Engineer: The target is the HTH-type transcriptional regulator CynR from Silicimonas sp., possibly just one domain of it. The site spans its N-terminal segment and two later helices with their adjoining loops.

The target sequence is: MNPLTMKHLRYFEALARLGHFGRAAEDCAITQPALSMQIRELEEIVGAPLVERAARQIRLTALGEDFAARARDPARGRRAG

The starting antibody Fv is: VH: EVQLLESGGGLVQPGGSLRLSCAASGFTVRKYPMSWVRQAPGKGLEWVSAIRKGSGSTYYADSVKGRFTISRDNSKNTLYLQMNSLRAEDTAVYYCAKLNLLNDYWGQGTLVTVSS VL: DIQMTQSPSSLSASVGDRVTITCRASQSIDIDLNWYQQKPGKAPKLLIYAANMRRSGVPSRFSGSGSGTDFTLTISSLQPEDFATYYCQQEDSNGRVTFGQGTKVEIK

Predicted complex (target, then binder):
Amino acid sequence: MNPLTMKHLRYFEALARLGHFGRAAEDCAITQPALSMQIRELEEIVGAPLVERAARQIRLTALGEDFAARARDPARGRRAG
Amino acid sequence: EVQLLESGGGLVQPGGSLRLSCAASGFTVRKYPMSWVRQAPGKGLEWVSAIRKGSGSTYYADSVKGRFTISRDNSKNTLYLQMNSLRAEDTAVYYCAKLNLLNDYWGQGTLVTVSS
Amino acid sequence: DIQMTQSPSSLSASVGDRVTITCRASQSIDIDLNWYQQKPGKAPKLLIYAANMRRSGVPSRFSGSGSGTDFTLTISSLQPEDFATYYCQQEDSNGRVTFGQGTKVEIK
């Protein structure tokens, strides 16, 4: 049970934007296995899958799409709803 | 549909023992961290215990450490709280909870009353 | 251990009021701060997670802010169904969970 951090949000945002684990890992300056582990940890914390891993290009779950939109909000921490 | 159903609460004397059960449906208990949270009448929420997914490392609040044991039976998809050496201050409603951010689920609670 | 201190412990307000509740952690918890609502006789309900992420189905009048040690829950225009007790909550890296002591929001 690891705490949720800004790093989790940064990594997920990169994955959602770039659509590929390898490219997202490169963008975040970490290895692809490290990125995959961080995304799996985020899914555990959130309590549901956020990505579908069947395709080469990432497909987000419905929850993953909603979470990605929220994670990209530049006013996080000051969101007015 | 996810449901958590607590049972096993009741009246017990100080020094006594009681085992709470939490039957889960709609998800596999083994795959998620699970918690017990209690609330004394008229008081705030107090976390009691948690068990991690998989290997099942367990964690306890200091107020119950050494007296309470969290466990699960994966074949029955059920979480347990064994409560020994009960004290009056253990009187509370006990909730079984899956405290995940998008999918937090709580049972209805079961009342434990520790009184002579 | 991390202590969570809510302020105020209780408040009285009217429908339509703006309500602000604060939560202070004894050490930095980054954004790992959740807000729960509890009505009498009911289990708590998660409103806000990750400091400012409103859970699906939670009205937009609820908002959260903060990071590090200081966090705020705001209800922009209090409704009759919002009279409840509110708790902040965090979980540390050791798996311990801490709730604030609660803030009871009562009708004026």

Analyst: Every structure and binding effect discussed here is inferred by computation, and none is observed experimentally. Numbering runs sequentially along each chain rather than following an antibody scheme. Each round is compared with the parent sequence, meaning the best design up to that point.

Engineer: Should VH p.Leu101Tyr go into affinity maturation?

Analyst: It is optional, as predicted binding seems unaffected. This CDR-H3 leucine rests against target Ile45 and Val46. Tyrosine keeps both contacts and reaches target Leu4 without evident benefit, so the parent sequence stays.

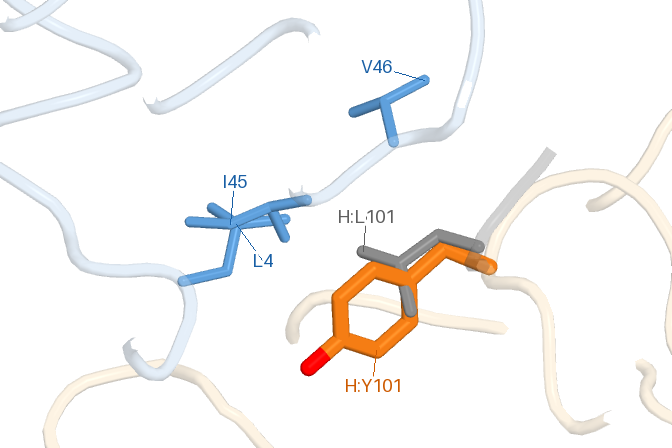
VH p.Leu101Tyr beside target Leu4, Ile45 and Val46, with the old side chain gray, the new one orange and target residues blue. Here and below, any dashes link polar atoms that lie close in one sampled model; the description keeps to bonds found in a majority of the models.

Engineer: Describe how the VL p.Asp92Tyr variant binds compared with the parent sequence.

Analyst: It is predicted to bind more weakly and is dropped. The CDR-L3 aspartate only grazes target Met1 and Pro3. The variant has no reliable pose, so contacts cannot explain the loss.

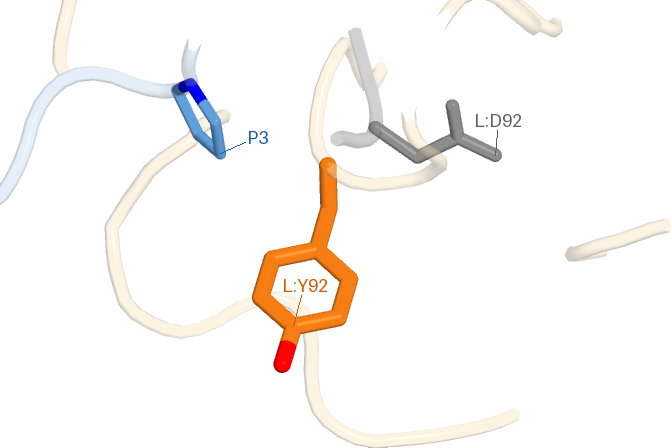
VL p.Asp92Tyr near target Pro3, overlaid on the earlier design's pose.

Engineer: With VL p.Tyr49Thr, p.Asn52His and p.Ser93Gly, does the binder's stickiness toward the target change?

Analyst: Yes, it is predicted to be less sticky, and the set is discarded. In the parent sequence, framework Tyr49 meets target Phe67, CDR-L2 Asn52 meets target Arg76, and CDR-L3 Ser93 meets target Pro3. Losing aromatic packing could matter, but the variant's placement is uncertain and no substitution is isolated.

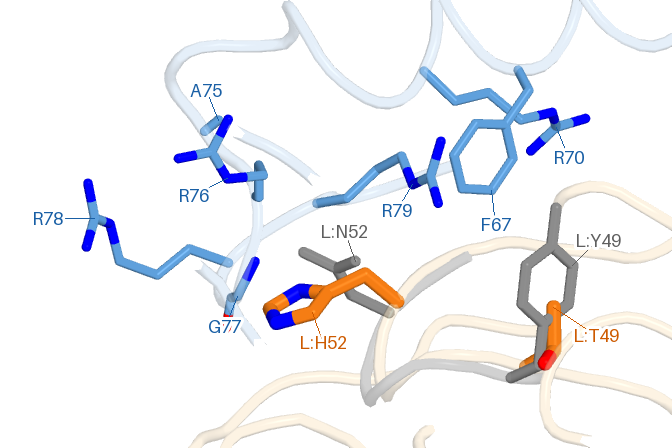
VL p.Asn52His and p.Tyr49Thr near target Phe67, Arg70 and Arg76, overlaid on the earlier design's pose.

Engineer: Should VH p.Leu102Tyr with VL p.Ala50Ile and p.Arg54Lys go forward?

Analyst: No, together they seem to undermine predicted binding. VH Leu102 lies against target Val46 and Leu63, VL Ala50 touches target Leu4, and the VL Arg54 backbone hydrogen-bonds to target Arg70. Larger side chains might crowd the nonpolar contacts, though there is no dependable pose to show it.

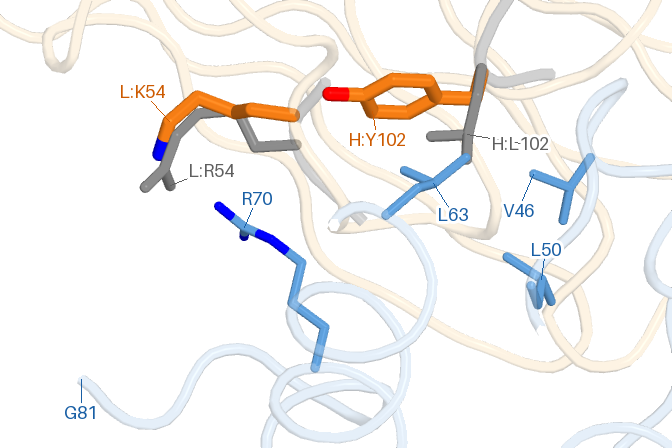
VH p.Leu102Tyr and VL p.Arg54Lys with target Val46, Leu63 and Arg70.

Engineer: How does the variant with VH p.Asn100Gln and p.Leu101Pro compare?

Analyst: It is predicted to bind far more tightly and becomes the parent sequence. VH Asn100 only brushes target Val46 and Gly47, whereas the longer glutamine hydrogen-bonds to the target's Glu44 backbone and packs against Gly47. Proline keeps target Val46 but gives up Ile45.

Elsewhere, VH Asn103 gains contact with target Gly47 and VL Asp32 with target Leu4, while VH Leu102 loses target Leu63 and VL Ser93 loses target Pro3. Glutamine may supply reach while proline stiffens CDR-H3, but their contributions cannot be separated here.

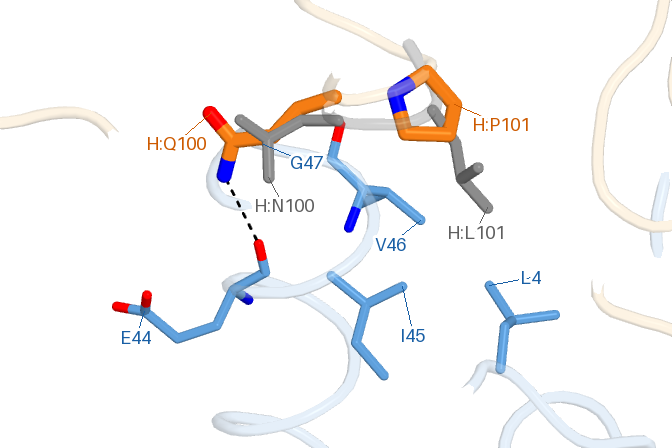
VH p.Asn100Gln and p.Leu101Pro with target Glu44, Ile45, Val46 and Gly47.

Engineer: Do VH p.Pro101Gly and VL p.Asn52Tyr make the binder more or less sticky?

Analyst: Far less sticky, by prediction, so the pair is rejected. VH Pro101 sits against target Val46, while VL Asn52 now has no stable partner. The variant cannot be placed confidently. Glycine may loosen CDR-H3, although either substitution could be responsible.

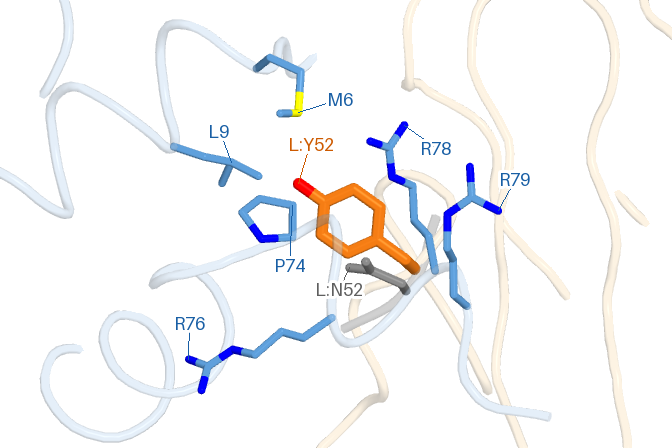
VL p.Asn52Tyr with target Met6, Leu9, Pro74 and Arg76.

Engineer: Should VL p.Asn52Tyr, p.Arg55Lys and p.Asp92Tyr go into affinity maturation?

Analyst: Yes, they seem to boost predicted binding, and all three join the parent sequence. VL Tyr52 reaches target Leu9 and Pro74, where asparagine has no lasting contact. VL position 92 goes from skimming target Met1 to packing against Pro3, and VL position 55 has no steady contact either way. VL Asp32 gains a hydrogen bond to the target's Leu4 backbone, while VL Met53 loses target Leu9.

The rings plausibly cover nonpolar surface, but credit belongs to the set. Tyrosine at VL 92 is unfavorable alone in the starting design, so context may matter.

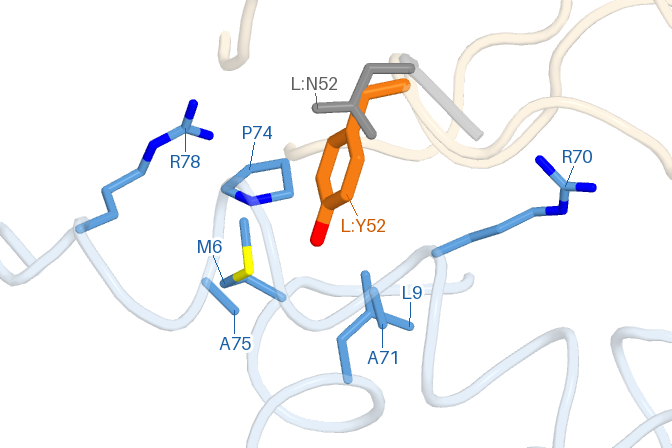
VL p.Asn52Tyr with target Leu9, Ala71 and Pro74.

Engineer: Describe binding with VL p.Asp32Asn and p.Asn94Pro.

Analyst: It is modelled to bind much as the parent sequence does, and neither is adopted. In CDR-L1, asparagine preserves the packing and hydrogen bond with target Leu4 but loses Pro3. In CDR-L3, proline lightly touches target Met1 from a previously unengaged position. VL Asp30 loses its bond to the target's Met6 backbone, and VL Ala50 loses target Leu4. The charge at VL 32 appears dispensable.

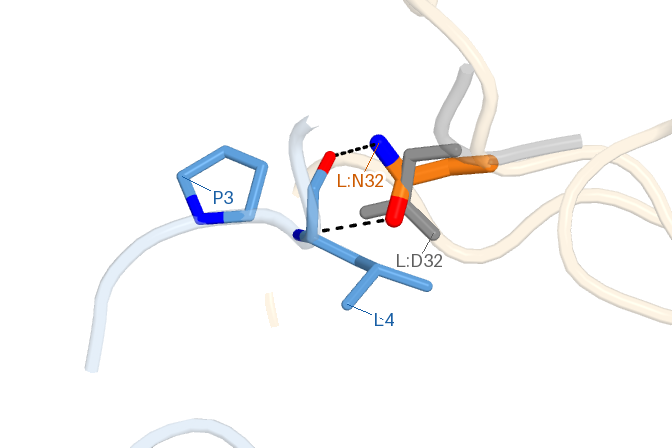
VL p.Asp32Asn with target Pro3 and Leu4.

Engineer: What happens to stickiness with VH p.Gln100Pro, VH p.Asn103Ser and VL p.Arg54Leu?

Analyst: It is predicted to fall sharply, so the parent sequence stands. VH Gln100 and Asn103 hydrogen-bond to the target backbone at Glu44 and Gly47, and the VL Arg54 backbone bonds to target Arg70. Proline lacks glutamine's amide and serine is shorter than asparagine, so the CDR-H3 bonds may be lost. Without a trustworthy pose, that remains an inference.

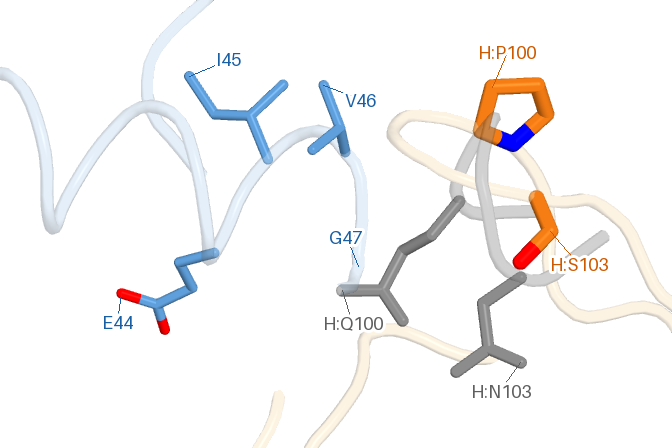
VH p.Gln100Pro and p.Asn103Ser near target Glu44 through Gly47, overlaid on the earlier design's pose.

Engineer: Should VL p.Asn94Pro go forward by itself?

Analyst: It is optional and is left out, since computed binding seems unaffected. Proline again brushes target Met1, where asparagine makes no steady contact. VL Met53 regains target Leu9 and VL Asp32 loses target Pro3.

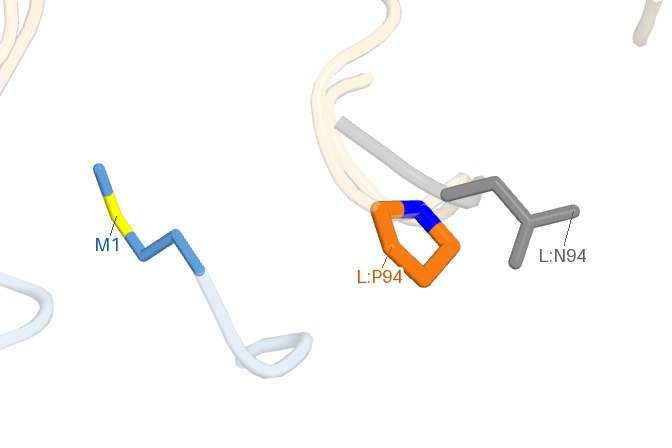
VL p.Asn94Pro with target Met1.

Engineer: How does the variant with VL p.Asp32Glu, p.Tyr49Leu and p.Tyr52His bind?

Analyst: Far more weakly than the parent sequence, by prediction, and it is set aside. VL Asp32 bonds to the target's Leu4 backbone, VL Tyr49 meets target Phe67, and VL Tyr52 covers target Leu9 and Pro74. Lengthening the acid and shrinking both tyrosines could disturb all these contacts, but no reliable pose emerges.

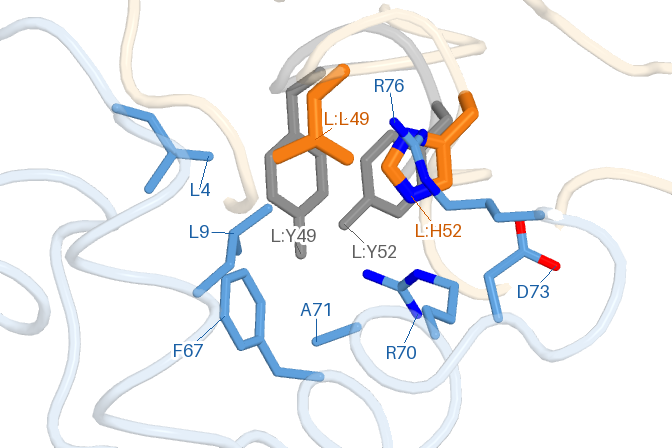
VL p.Tyr52His and p.Tyr49Leu with target Leu4, Leu9, Phe67 and Ala71.

Engineer: Does stickiness change with VH p.Asn103Ser plus VL p.Tyr49Asn and p.Tyr92His?

Analyst: Yes, the binder is expected to be much less sticky, and none is kept. The replaced residues contact target Gly47, Phe67 and Pro3, respectively. Smaller polar side chains might sacrifice a hydrogen bond and aromatic packing, although the new arrangement is unresolved.

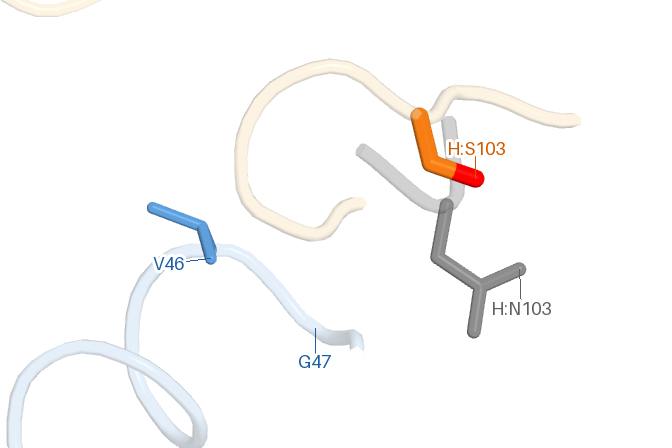
VH p.Asn103Ser near target Val46 and Gly47, overlaid on the earlier design's pose.

Engineer: Should VH p.Pro101Gly and VL p.Asp32Asn go into affinity maturation?

Analyst: No, they seem to undermine predicted binding severely. The parent residues engage target Val46, Pro3 and Leu4, while the variant has no convincing placement. Since VL Asn32 is tolerated in an earlier round, the flexible glycine is the likelier cause.

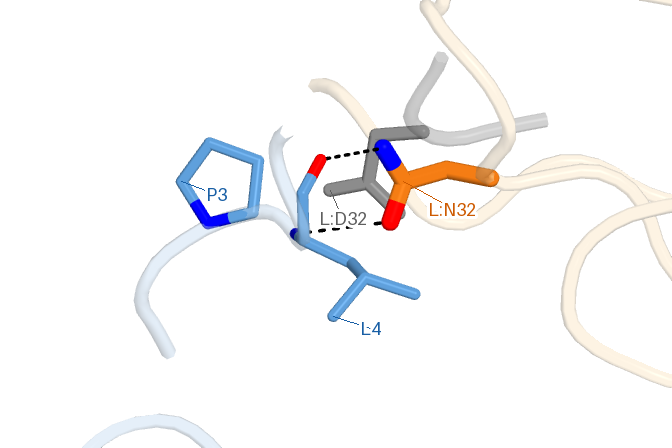
VL p.Asp32Asn beside target Pro3 and Leu4.

Engineer: Describe how VL p.Met53Ile compares with the parent sequence.

Analyst: It is predicted to bind more tightly and is carried forward. The CDR-L2 methionine contacts target Phe67 and Arg70, and isoleucine keeps both while adding Leu9 and Ala71. Neighboring VL Tyr52 gains packing against target Ala71 and a hydrogen bond to its backbone, though VL Ala50 loses target Leu4. This substitution earns the credit alone, probably because a branched, less flexible side chain suits this nonpolar patch.

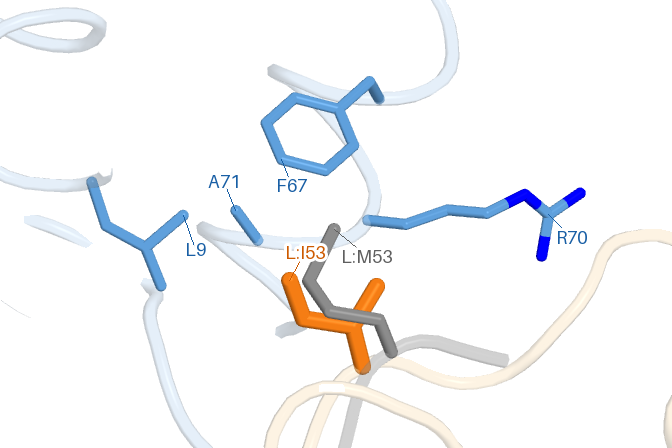
VL p.Met53Ile with target Leu9, Phe67, Arg70 and Ala71.

Engineer: With VH p.Arg52Ser, is the binder more or less sticky?

Analyst: Less sticky in the prediction, so arginine stays. This CDR-H2 residue only grazes target Met1, and serine has no stable contact. So small a difference does not readily explain the decline.

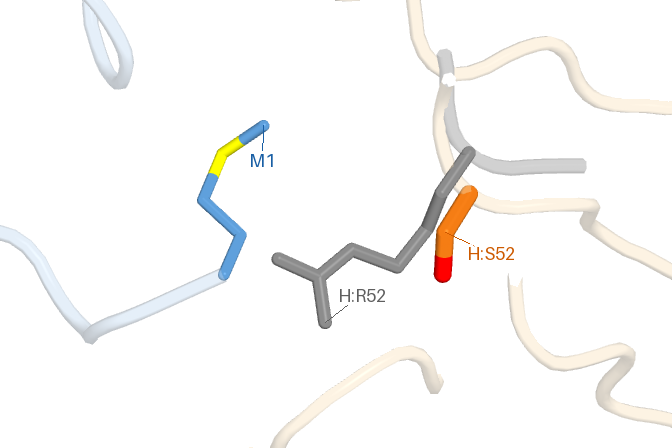
VH p.Arg52Ser with target Met1.

Engineer: Should VH p.Pro33Leu go forward?

Analyst: No, it seems to weaken modelled binding. Both residues make only glancing contact with target Met1, so the contacts offer no explanation. Proline may help shape CDR-H1.

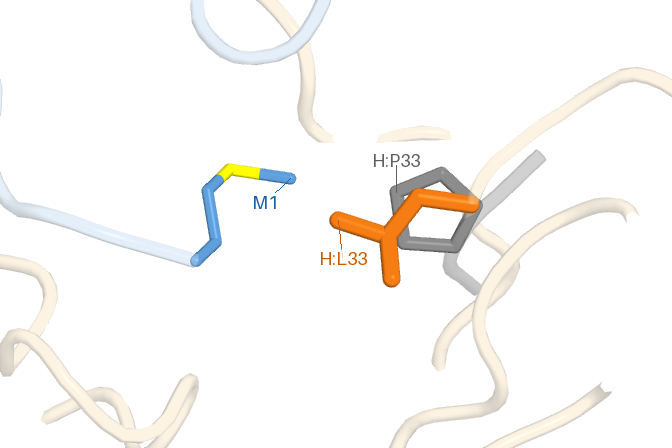
VH p.Pro33Leu with target Met1.

Engineer: How does the current parent sequence bind when given VH p.Pro101Gly and VL p.Asp32Asn?

Analyst: It is predicted to bind far more weakly, and the pair is dropped. Glycine merely skims target Ile45 and Val46, where proline packs against Val46. VL Asn32 keeps the hydrogen bond to target Leu4 but loses the packing. VH Asn103 loses its bond to target Gly47, VH Leu102 trades target Ala48 for Phe67, VL Asp30 loses target Thr5, and VL Tyr49 gains target Leu4. This suggests that proline helps position its CDR-H3 neighbors.

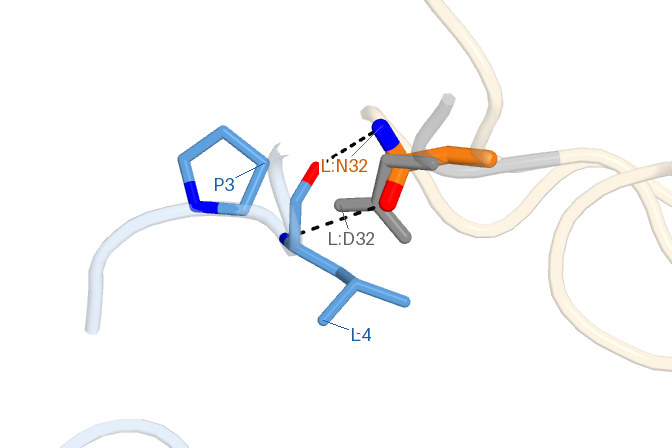
VL p.Asp32Asn near target Pro3 and Leu4.

Engineer: What about stickiness with VH p.Pro101Gly, VL p.Asp32Asn and VL p.Arg54Leu together?

Analyst: It is predicted to be far lower, so none is retained. VL Leu54 removes a positive charge near target Arg70 and bonds to that residue through its own backbone, while VL Asn32 preserves the target Leu4 contacts. However, VH Gly101 hardly engages target Ile45 and Val46, and VH Leu102 loses its backbone bond with target Val46 and its packing against Val46 and Ala48. New contacts from VH Leu102 to target Phe67 and VL Tyr49 to target Leu4 apparently cannot compensate.

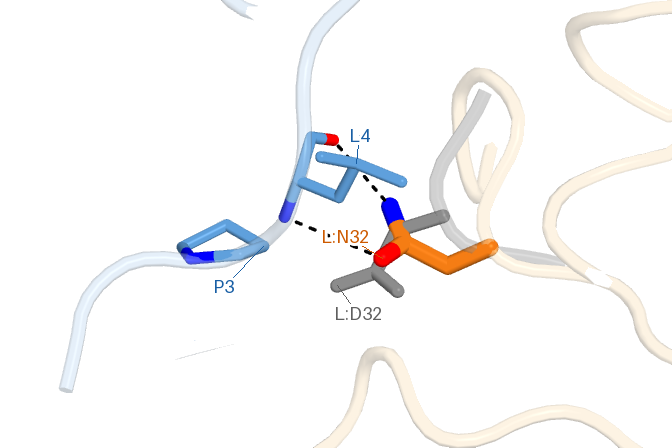
VL p.Asp32Asn alongside target Pro3 and Leu4.

Engineer: Which design is best overall?

Analyst: It carries VH p.Asn100Gln and p.Leu101Pro with VL p.Asn52Tyr, p.Met53Ile, p.Arg55Lys and p.Asp92Tyr. Its predicted binding is far better than the starting design's, and its interface is modelled with confidence.

Its sequence is: VH: EVQLLESGGGLVQPGGSLRLSCAASGFTVRKYPMSWVRQAPGKGLEWVSAIRKGSGSTYYADSVKGRFTISRDNSKNTLYLQMNSLRAEDTAVYYCAKLQPLNDYWGQGTLVTVSS VL: DIQMTQSPSSLSASVGDRVTITCRASQSIDIDLNWYQQKPGKAPKLLIYAAYIRKSGVPSRFSGSGSGTDFTLTISSLQPEDFATYYCQQEYSNGRVTFGQGTKVEIK

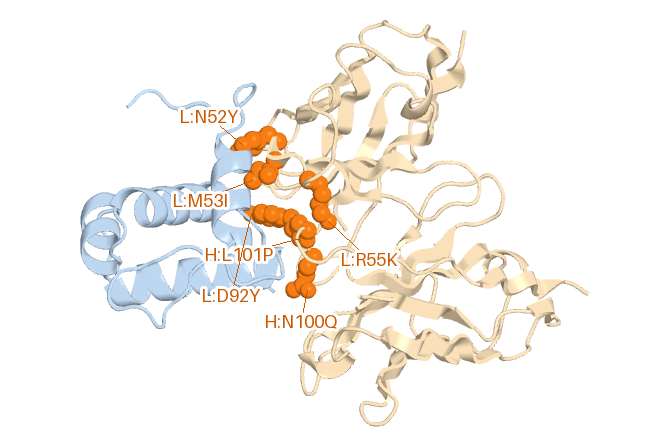
The whole final complex, with the target pale blue, the binder pale orange and side chains that differ from the start as orange spheres.

Engineer: What does this target want from a binder?

Analyst: The predictions favor a firmly shaped CDR-H3 along target Glu44 through Ala48. That means amides at VH Gln100 and Asn103 to bond with the target backbone, proline at VH 101 against target Val46, and VH Leu102 for nonpolar packing and a backbone bond. VH Lys53 adds a salt bridge to target Glu44.

On VL, they favor aromatic Tyr49 and Tyr52 with branched Ile53, which together cover target Leu9, Phe67, Arg70 and Ala71. VL Asp30, Ile31 and Asp32 hold the target's N-terminal segment through packing and hydrogen bonds to its backbone, with asparagine apparently tolerated at VL 32. VL Tyr92 covers target Pro3, though its individual benefit is unproven.

The predictions argue against glycine at VH 101, and against combinations that strip the CDR-H3 amides or VL tyrosines. They also favor keeping VH Pro33 and Arg52, a reminder that a residue with little direct contact is not necessarily free to change.